Mutating a nanobody against a Rid family hydrolase

The target, a Rid family hydrolase from Pseudomonadota: MVGQLCKVIEFSCRGTTGFDYSTMQIDANIAAQAEQCFANIDTALRAGGASISDVVRVHYIVNDAALWPACWPVTQKWLGAVRPAATMFVAGLQDPRMKIEIEVTAYLGSK

The starting nanobody, numbered sequentially along its chain: QVQLQESGGGLVQPGGSLRLSCAASGTGANLNYVGWYRQAPGKERELVASIISSGSTAYAESVEGRFTISRDNVKNTLYLQMNSLKPEDTAMYYCRDYRSYSWGQGTQVTVSS

Co-folded model of the target and the binder:
Amino acid sequence: MVGQLCKVIEFSCRGTTGFDYSTMQIDANIAAQAEQCFANIDTALRAGGASISDVVRVHYIVNDAALWPACWPVTQKWLGAVRPAATMFVAGLQDPRMKIEIEVTAYLGSK
Amino acid sequence: QVQLQESGGGLVQPGGSLRLSCAASGTGANLNYVGWYRQAPGKERELVASIISSGSTAYAESVEGRFTISRDNVKNTLYLQMNSLKPEDTAMYYCRDYRSYSWGQGTQVTVSS
Repeated sequence: MVGQLCKVIEFSCRGTTGFDYSTMQIDANIAAQAEQCFANIDTALRAGGASISDVVRVHYIVNDAALWPACWPVTQKWLGAVRPAATMFVAGLQDPRMKIEIEVTAYLGSK
Repeated sequence: QVQLQESGGGLVQPGGSLRLSCAASGTGANLNYVGWYRQAPGKERELVASIISSGSTAYAESVEGRFTISRDNVKNTLYLQMNSLKPEDTAMYYCRDYRSYSWGQGTQVTVSS
């Protein structure tokens, strides 16, 4: 049953960026990048048969700790009702325009 | 449970000043990673100013030079000094730290010409 629907399905959206992939543009504002990250994640989750409400863990990678509080209205909007396990850490990102990446793990469960 | 209580809002004329206060209390209360946010009617909530454990601050571009965030770690109180207020600063103002799961009632700031 590997790769088919199972009662326990875990989706991981690797390092989702704040780029708009249709234009390859990225906003300079970290909160706008976070919004685009979640939009890209939402698209990926839906394509895999999941949704934001299935997210059980989120990792935030920010390039500057001082920028992180600007993202809190966005994270509350998308994940405030879900309240997944969350970790933020500070690290360099591969493109100097990138200020945040977001990775999620969703779990569909056996309900 | 950390509790944050905003105060100091009011009605003020353009060009005026207000100082907002945010008192932190409860288990694990600290001001190591906190910010002021605002929400105008029909708008999304946005960061106004933040301060982190190192003392580094960040400001929204629309308020830089006019607003000053500060904290008193002895009193566990966060402040926002708002000068040269404009009608577009009219909003409900909130304080929050990274552990908050909900927004409080906030404090209303109204700048009326």

All structures and effects described here are unverified predictions from a structural model, not measurements.

1. The combination of S56R, R96N and S100P was predicted to boost binding and became the running best. In CDR2, Ser56 had made no lasting contact, whereas Arg56 formed a salt bridge with target Asp64 and lay against Ala66. In CDR3, Asn96 gave up arginine's hydrogen bond to the backbone of target Trp72, but Pro100 settled against that tryptophan. The new charge pair and ring contact plausibly outweighed the loss.

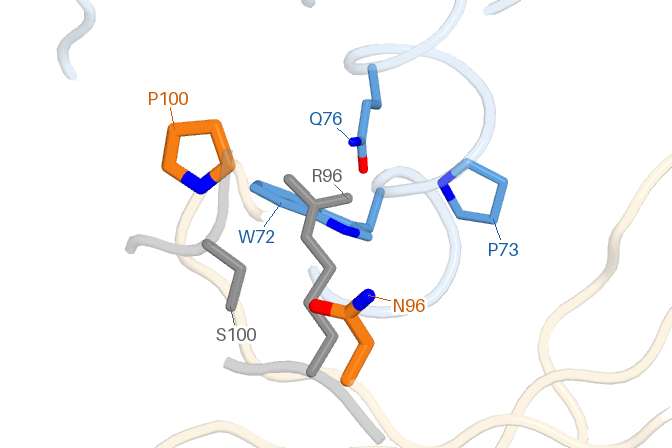
R96N and S100P near target Trp72, Pro73 and Gln76, with old side chains gray, new ones orange and target residues blue. The close-ups each come from a single predicted structure, whose polar contacts are dashed; the description keeps to bonds found in a majority of the models.

2. With R56L and R99N, computed binding went down sharply, and the model could not place the nanobody reliably. Leucine cannot pair with target Asp64 as Arg56 had. Since the binder's Arg99 had no stable partner, the missing salt bridge was the likelier cause.

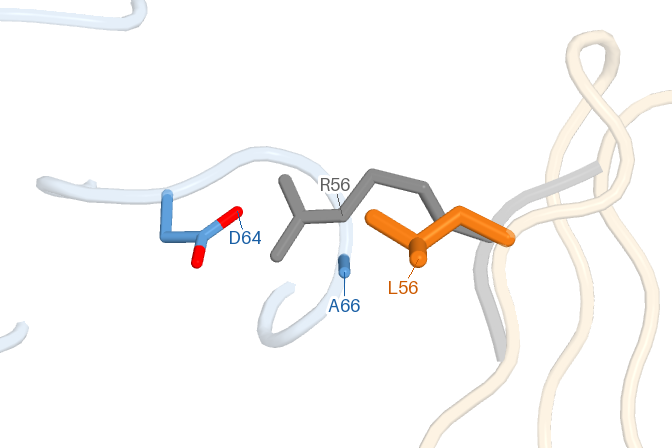
R56L beside target Asp64 and Ala66, overlaid on the earlier design's pose.

3. R56F, D97K and Y98N were predicted to be strongly deleterious, leaving no trustworthy complex. Phenylalanine removed the charge facing target Asp64, lysine reversed a CDR3 charge at the edge of Trp72, and asparagine replaced a ring that had rested on Trp68. Any of these could have contributed.

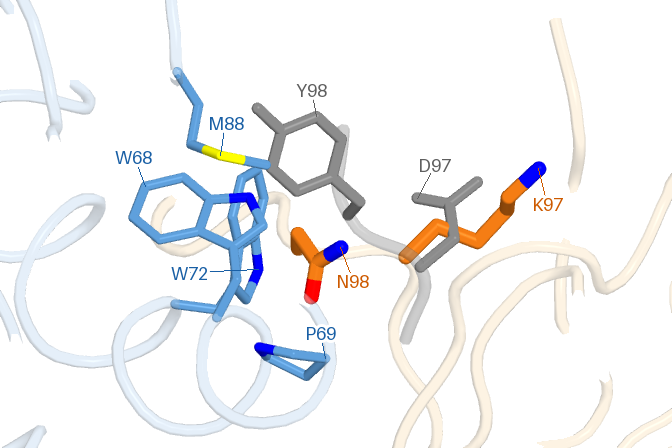
Y98N and D97K near target Trp68, Pro69, Trp72 and Met88, overlaid on the earlier design's pose.

4. The mutant carrying S50T and Y98Q was predicted to diminish binding greatly, and its position on the target was uncertain. Ser50 in CDR2 had sat against target Pro69, where threonine's extra methyl group might not fit. Glutamine at 98 also offered a polar amide to the largely nonpolar Trp68.

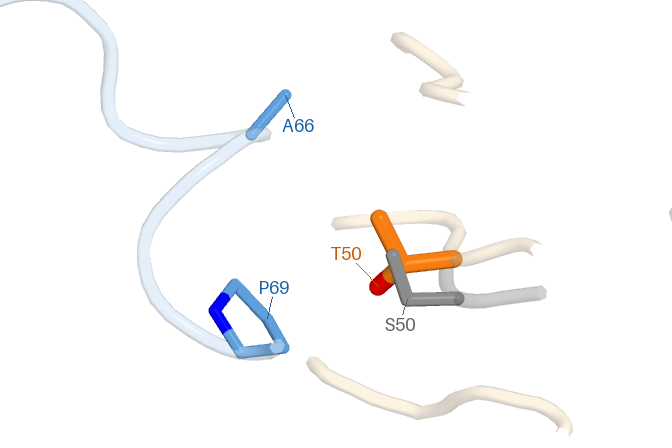
S50T beside target Ala66 and Pro69.

5. R99L with P100L was predicted to be about neutral, so neither was kept. Binder position 99 stayed free of the target. Leu100 traded proline's contact with target Trp72 for a backbone hydrogen bond to Gln76, perhaps an even exchange.

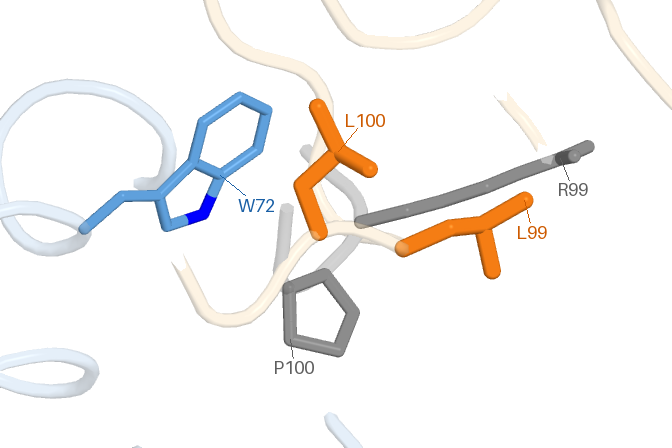
P100L and R99L near target Trp72.

6. Computed binding went up with Y33F and Y98L, making this mutant the running best. Leu98 nestled against target Pro69 and Trp72, where Tyr98 had leaned on Trp68, and the binder's Asn96 gained a hydrogen bond to Trp72. Leucine may have fitted better between these rings. Not everything looked favorable: Phe33 in CDR1 only grazed target Ala65, whereas tyrosine had lain against Trp68 and Pro69, and framework Glu44 came near the like-charged target Glu35.

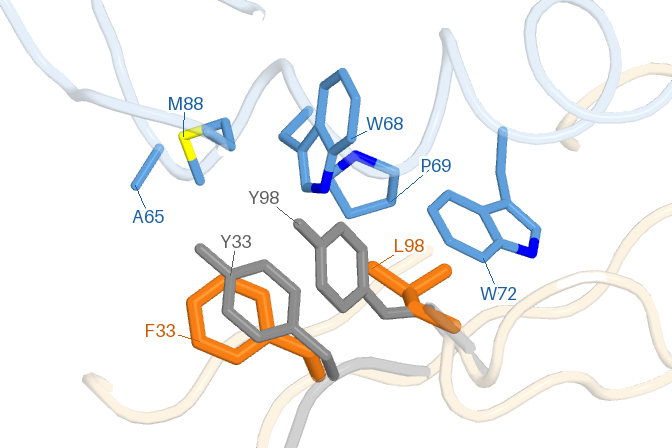
Y33F and Y98L among target Ala65, Trp68, Pro69, Trp72 and Met88.

7. S50R and N96S sent computed binding far down, with no dependable placement of the nanobody. Arginine put a long, charged chain where a small serine had met target Pro69, probably crowding it. Serine at 96 may also have been too short to keep the hydrogen bond to target Trp72.

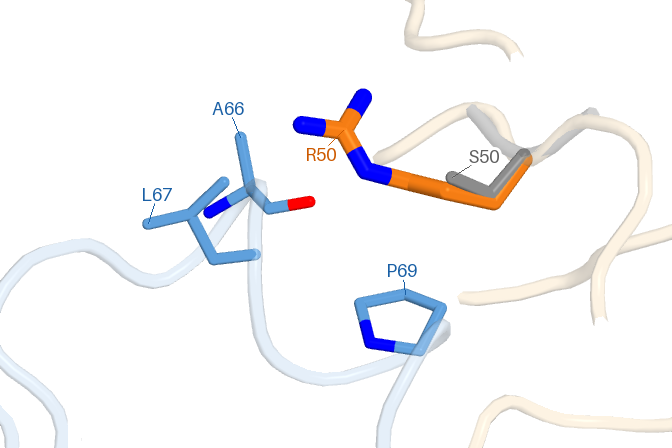
S50R near target Ala66, Leu67 and Pro69, overlaid on the earlier design's pose.

8. The CDR2 pair S53K and A58V was predicted to be beneficial and was carried into the running best. Ala58 had only brushed target Ala66, while the larger valine made firm nonpolar contact with it. Neither serine nor lysine at 53 engaged the target, so valine was the more plausible contributor, although it was not tested alone.

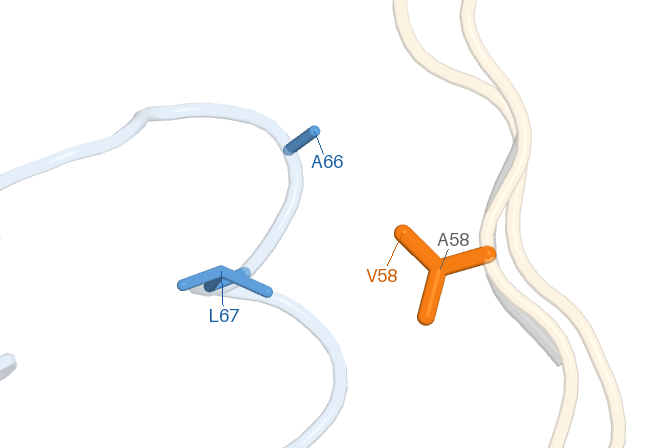
A58V beside target Ala66 and Leu67.

9. Together, V34S, I52T and R99D were predicted to diminish binding substantially. Ile52 in CDR2 had covered target Ala65 and Ala66, but the smaller, more polar threonine reached only Ala66. Ser34 and Asp99 had no steady partners. Elsewhere, the binder's Phe33 and Leu98, which in the running best reached target Met88 and Trp68 respectively, lost those contacts, and Asn96 lost its hydrogen bond.

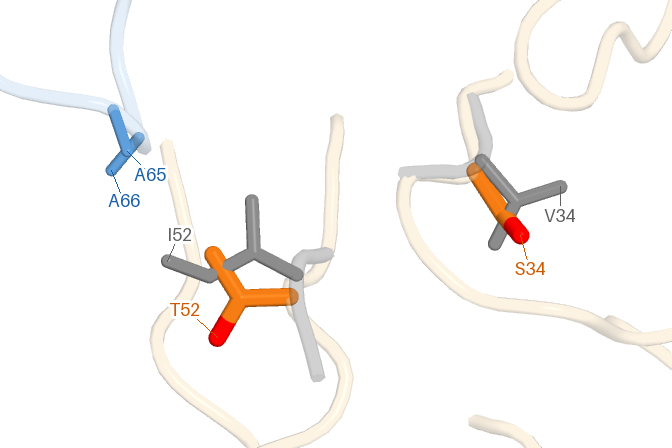
I52T and V34S, with target Ala65 and Ala66.

10. A29S and L31I left computed binding essentially unchanged and were not retained. Both CDR1 positions stayed clear of the target before and after, which probably explained the tolerance.

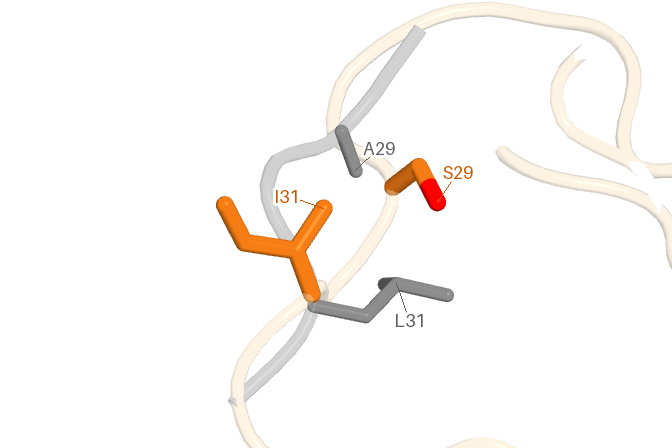
A29S and L31I, with no target residue close enough to be drawn.

11. For F33G with L98P, computed binding dropped steeply. Phe33 had by now spanned target Ala65, Trp68, Pro69 and Met88, whereas glycine, lacking a side chain, merely skimmed Pro69. Pro98 kept contact with target Trp72 and made a backbone hydrogen bond to it, but let go of Trp68 and Pro69. New hydrogen bonding apparently could not repay so much lost nonpolar contact.

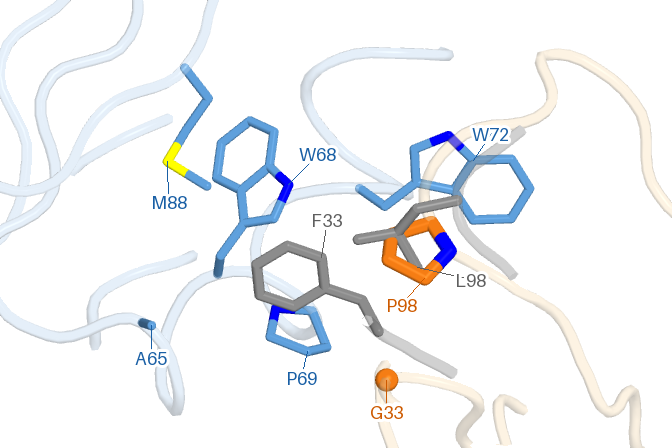
L98P and F33G among target Ala65, Trp68, Pro69, Trp72 and Met88.

12. I52T and R99D, this time without V34S, were again predicted to be strongly deleterious, so V34S was not needed for such a decline. Thr52 lost target Ala65 once more, and the binder's Phe33 shifted from Trp68, Pro69 and Met88 toward Trp72. Isoleucine may have helped to seat that ring, although the charge reversal at 99 could also have been responsible.

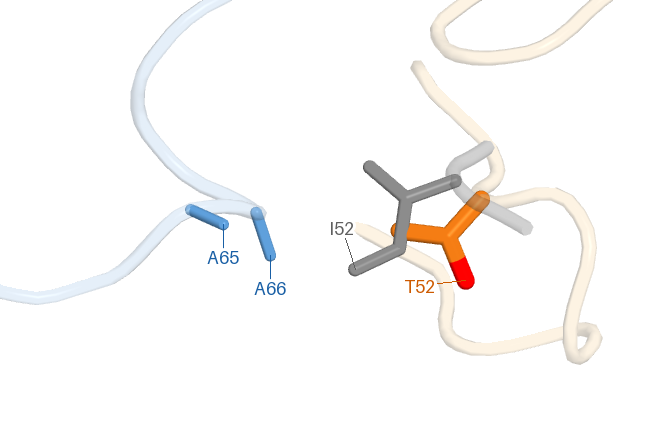
I52T beside target Ala65 and Ala66.

13. A large fall in computed binding followed F33K and L98F, and no convincing complex emerged. Lysine brought a charge to the nonpolar patch around target Trp68 and Pro69, where burying it would be costly. Phenylalanine kept position 98 hydrophobic but may have fitted less well than leucine.

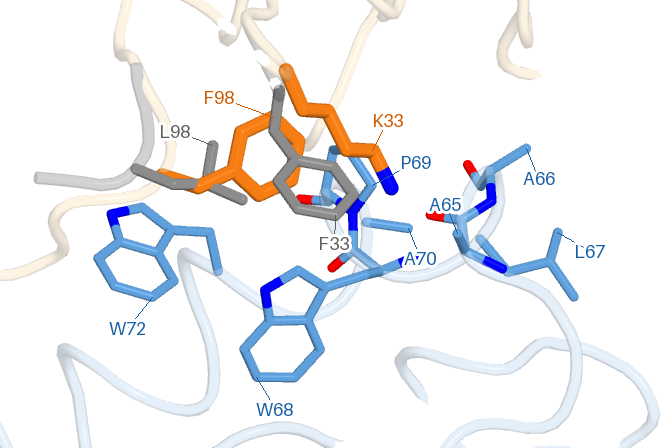
L98F and F33K against target residues Ala65 through Ala70 and Trp72, overlaid on the earlier design's pose.

14. I52L and R56D were predicted to diminish binding severely, and the model found no reliable arrangement. Aspartate at 56 would repel target Asp64, which arginine had attracted. Leucine's different branching might also have loosened the fit over target Ala65 and Ala66.

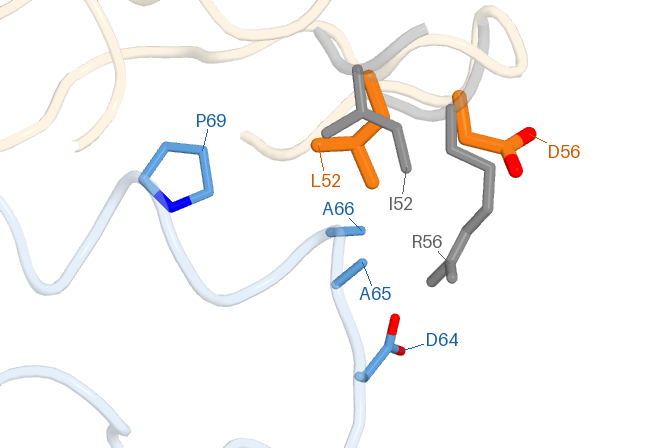
I52L and R56D near target Asp64, Ala65, Ala66 and Pro69, overlaid on the earlier design's pose.

15. Computed binding went far down with F33D, R56P and S102E, and the docking became uncertain. Aspartate replaced the ring covering the target's hydrophobic patch with a charge, while proline removed the salt bridge to Asp64 and constrained the CDR2 backbone. The binder's Ser102 had no regular contact, making it a weaker suspect.

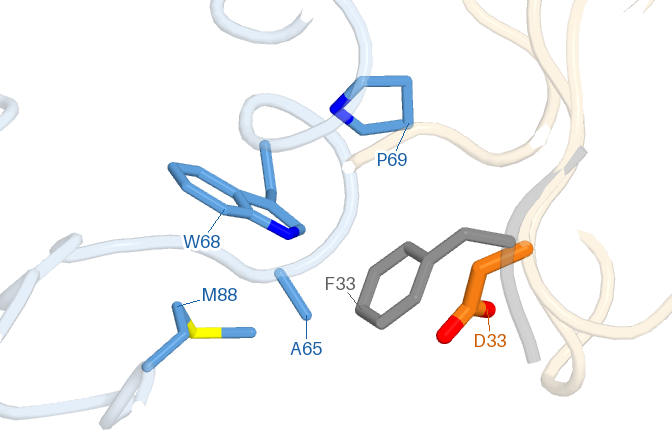
F33D near target Ala65, Trp68, Pro69 and Met88, overlaid on the earlier design's pose.

16. The CDR3 mutations Y101V and S102Q were predicted to be highly deleterious. Tyr101 had rested against target Gly80 and Arg83 while its backbone hydrogen-bonded to Gln76; valine only grazed Trp72 and Gln76. The binder's Tyr37 and Leu98 also lost target Trp72 and Trp68, respectively. Position 102 remained unengaged, suggesting that the tyrosine had anchored the loop.

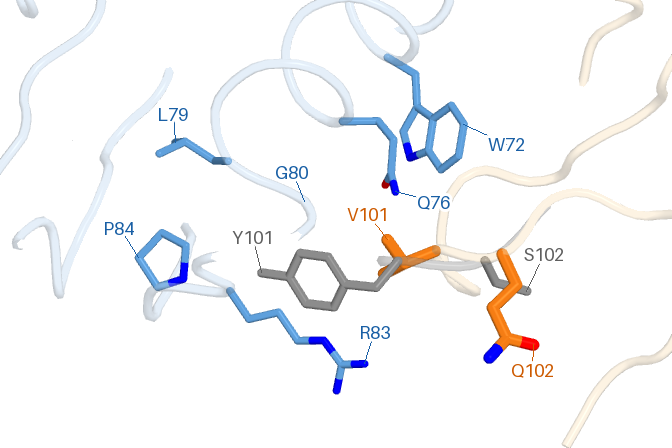
Y101V and S102Q near target Trp72, Gln76, Leu79, Gly80, Arg83 and Pro84.

17. R56N, P100Y and Y101V were predicted to diminish binding drastically, leaving the nanobody without a credible position. Neutral asparagine could not form the salt bridge with target Asp64, and valine removed the ring beside Gly80 and Arg83. Tyrosine also added bulk next to target Trp72, but the separate effects were unresolved.

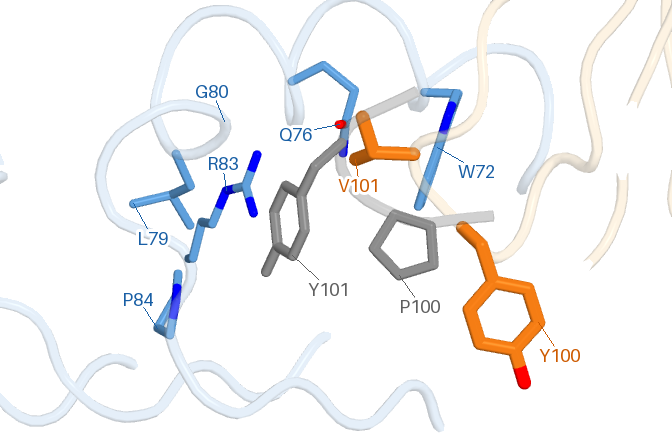
Y101V and P100Y near target Trp72, Gln76, Leu79, Gly80, Arg83 and Pro84, overlaid on the earlier design's pose.

18. With R56H, L98W and Y101N, computed binding fell heavily and the binding geometry was unclear. Histidine, shorter and mostly uncharged, was a poor substitute opposite target Asp64. Tryptophan may have crowded target Trp68, Pro69 and Trp72, and asparagine lacked tyrosine's broad face for Gly80 and Arg83.

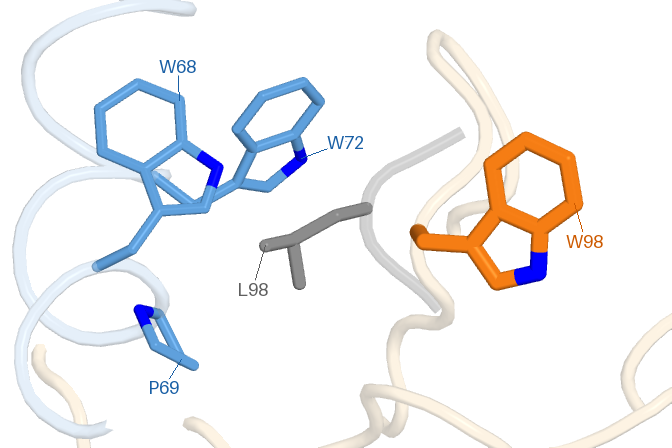
L98W beside target Trp68, Pro69 and Trp72, overlaid on the earlier design's pose.

The best design overall was mutant 8, carrying Y33F, S53K, S56R, A58V, R96N, Y98L and S100P. It was predicted to bind far better than the start, with moderate confidence in the modelled interface.

Its sequence: QVQLQESGGGLVQPGGSLRLSCAASGTGANLNFVGWYRQAPGKERELVASIIKSGRTVYAESVEGRFTISRDNVKNTLYLQMNSLKPEDTAMYYCNDLRPYSWGQGTQVTVSS

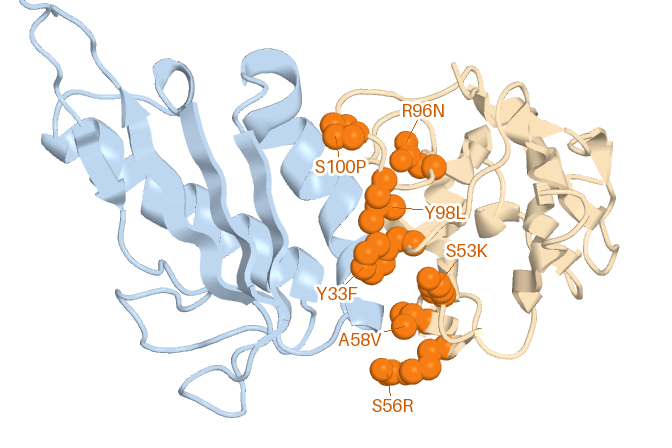
The final complex, with the target pale blue, the binder pale orange and side chains that differ from the start as orange spheres.

The predictions favored close nonpolar coverage of the target's helical surface from Ala65 to Trp72. On the binder, that meant phenylalanine at 33 and leucine at 98 over target Trp68 and Pro69, isoleucine at 52 and valine at 58 over Ala66, and a small serine at 50 against Pro69. The unmutated framework residues Tyr37, Leu47 and Trp103 completed this surface.

Around it, the favored design paired binder Arg56 with target Asp64, Glu44 with Lys77, and Asn96 with Trp72, and set the Tyr101 ring against Gly80 and Arg83. Binder positions 29, 31 and 100 tolerated the changes in the neutral mutants. The predictions argued against losing Arg56 or Tyr101, putting charge or glycine at 33, enlarging 50, replacing Ile52, or placing polar or bulky residues at 98. Because mutations always came in groups, each of these preferences remained an inference.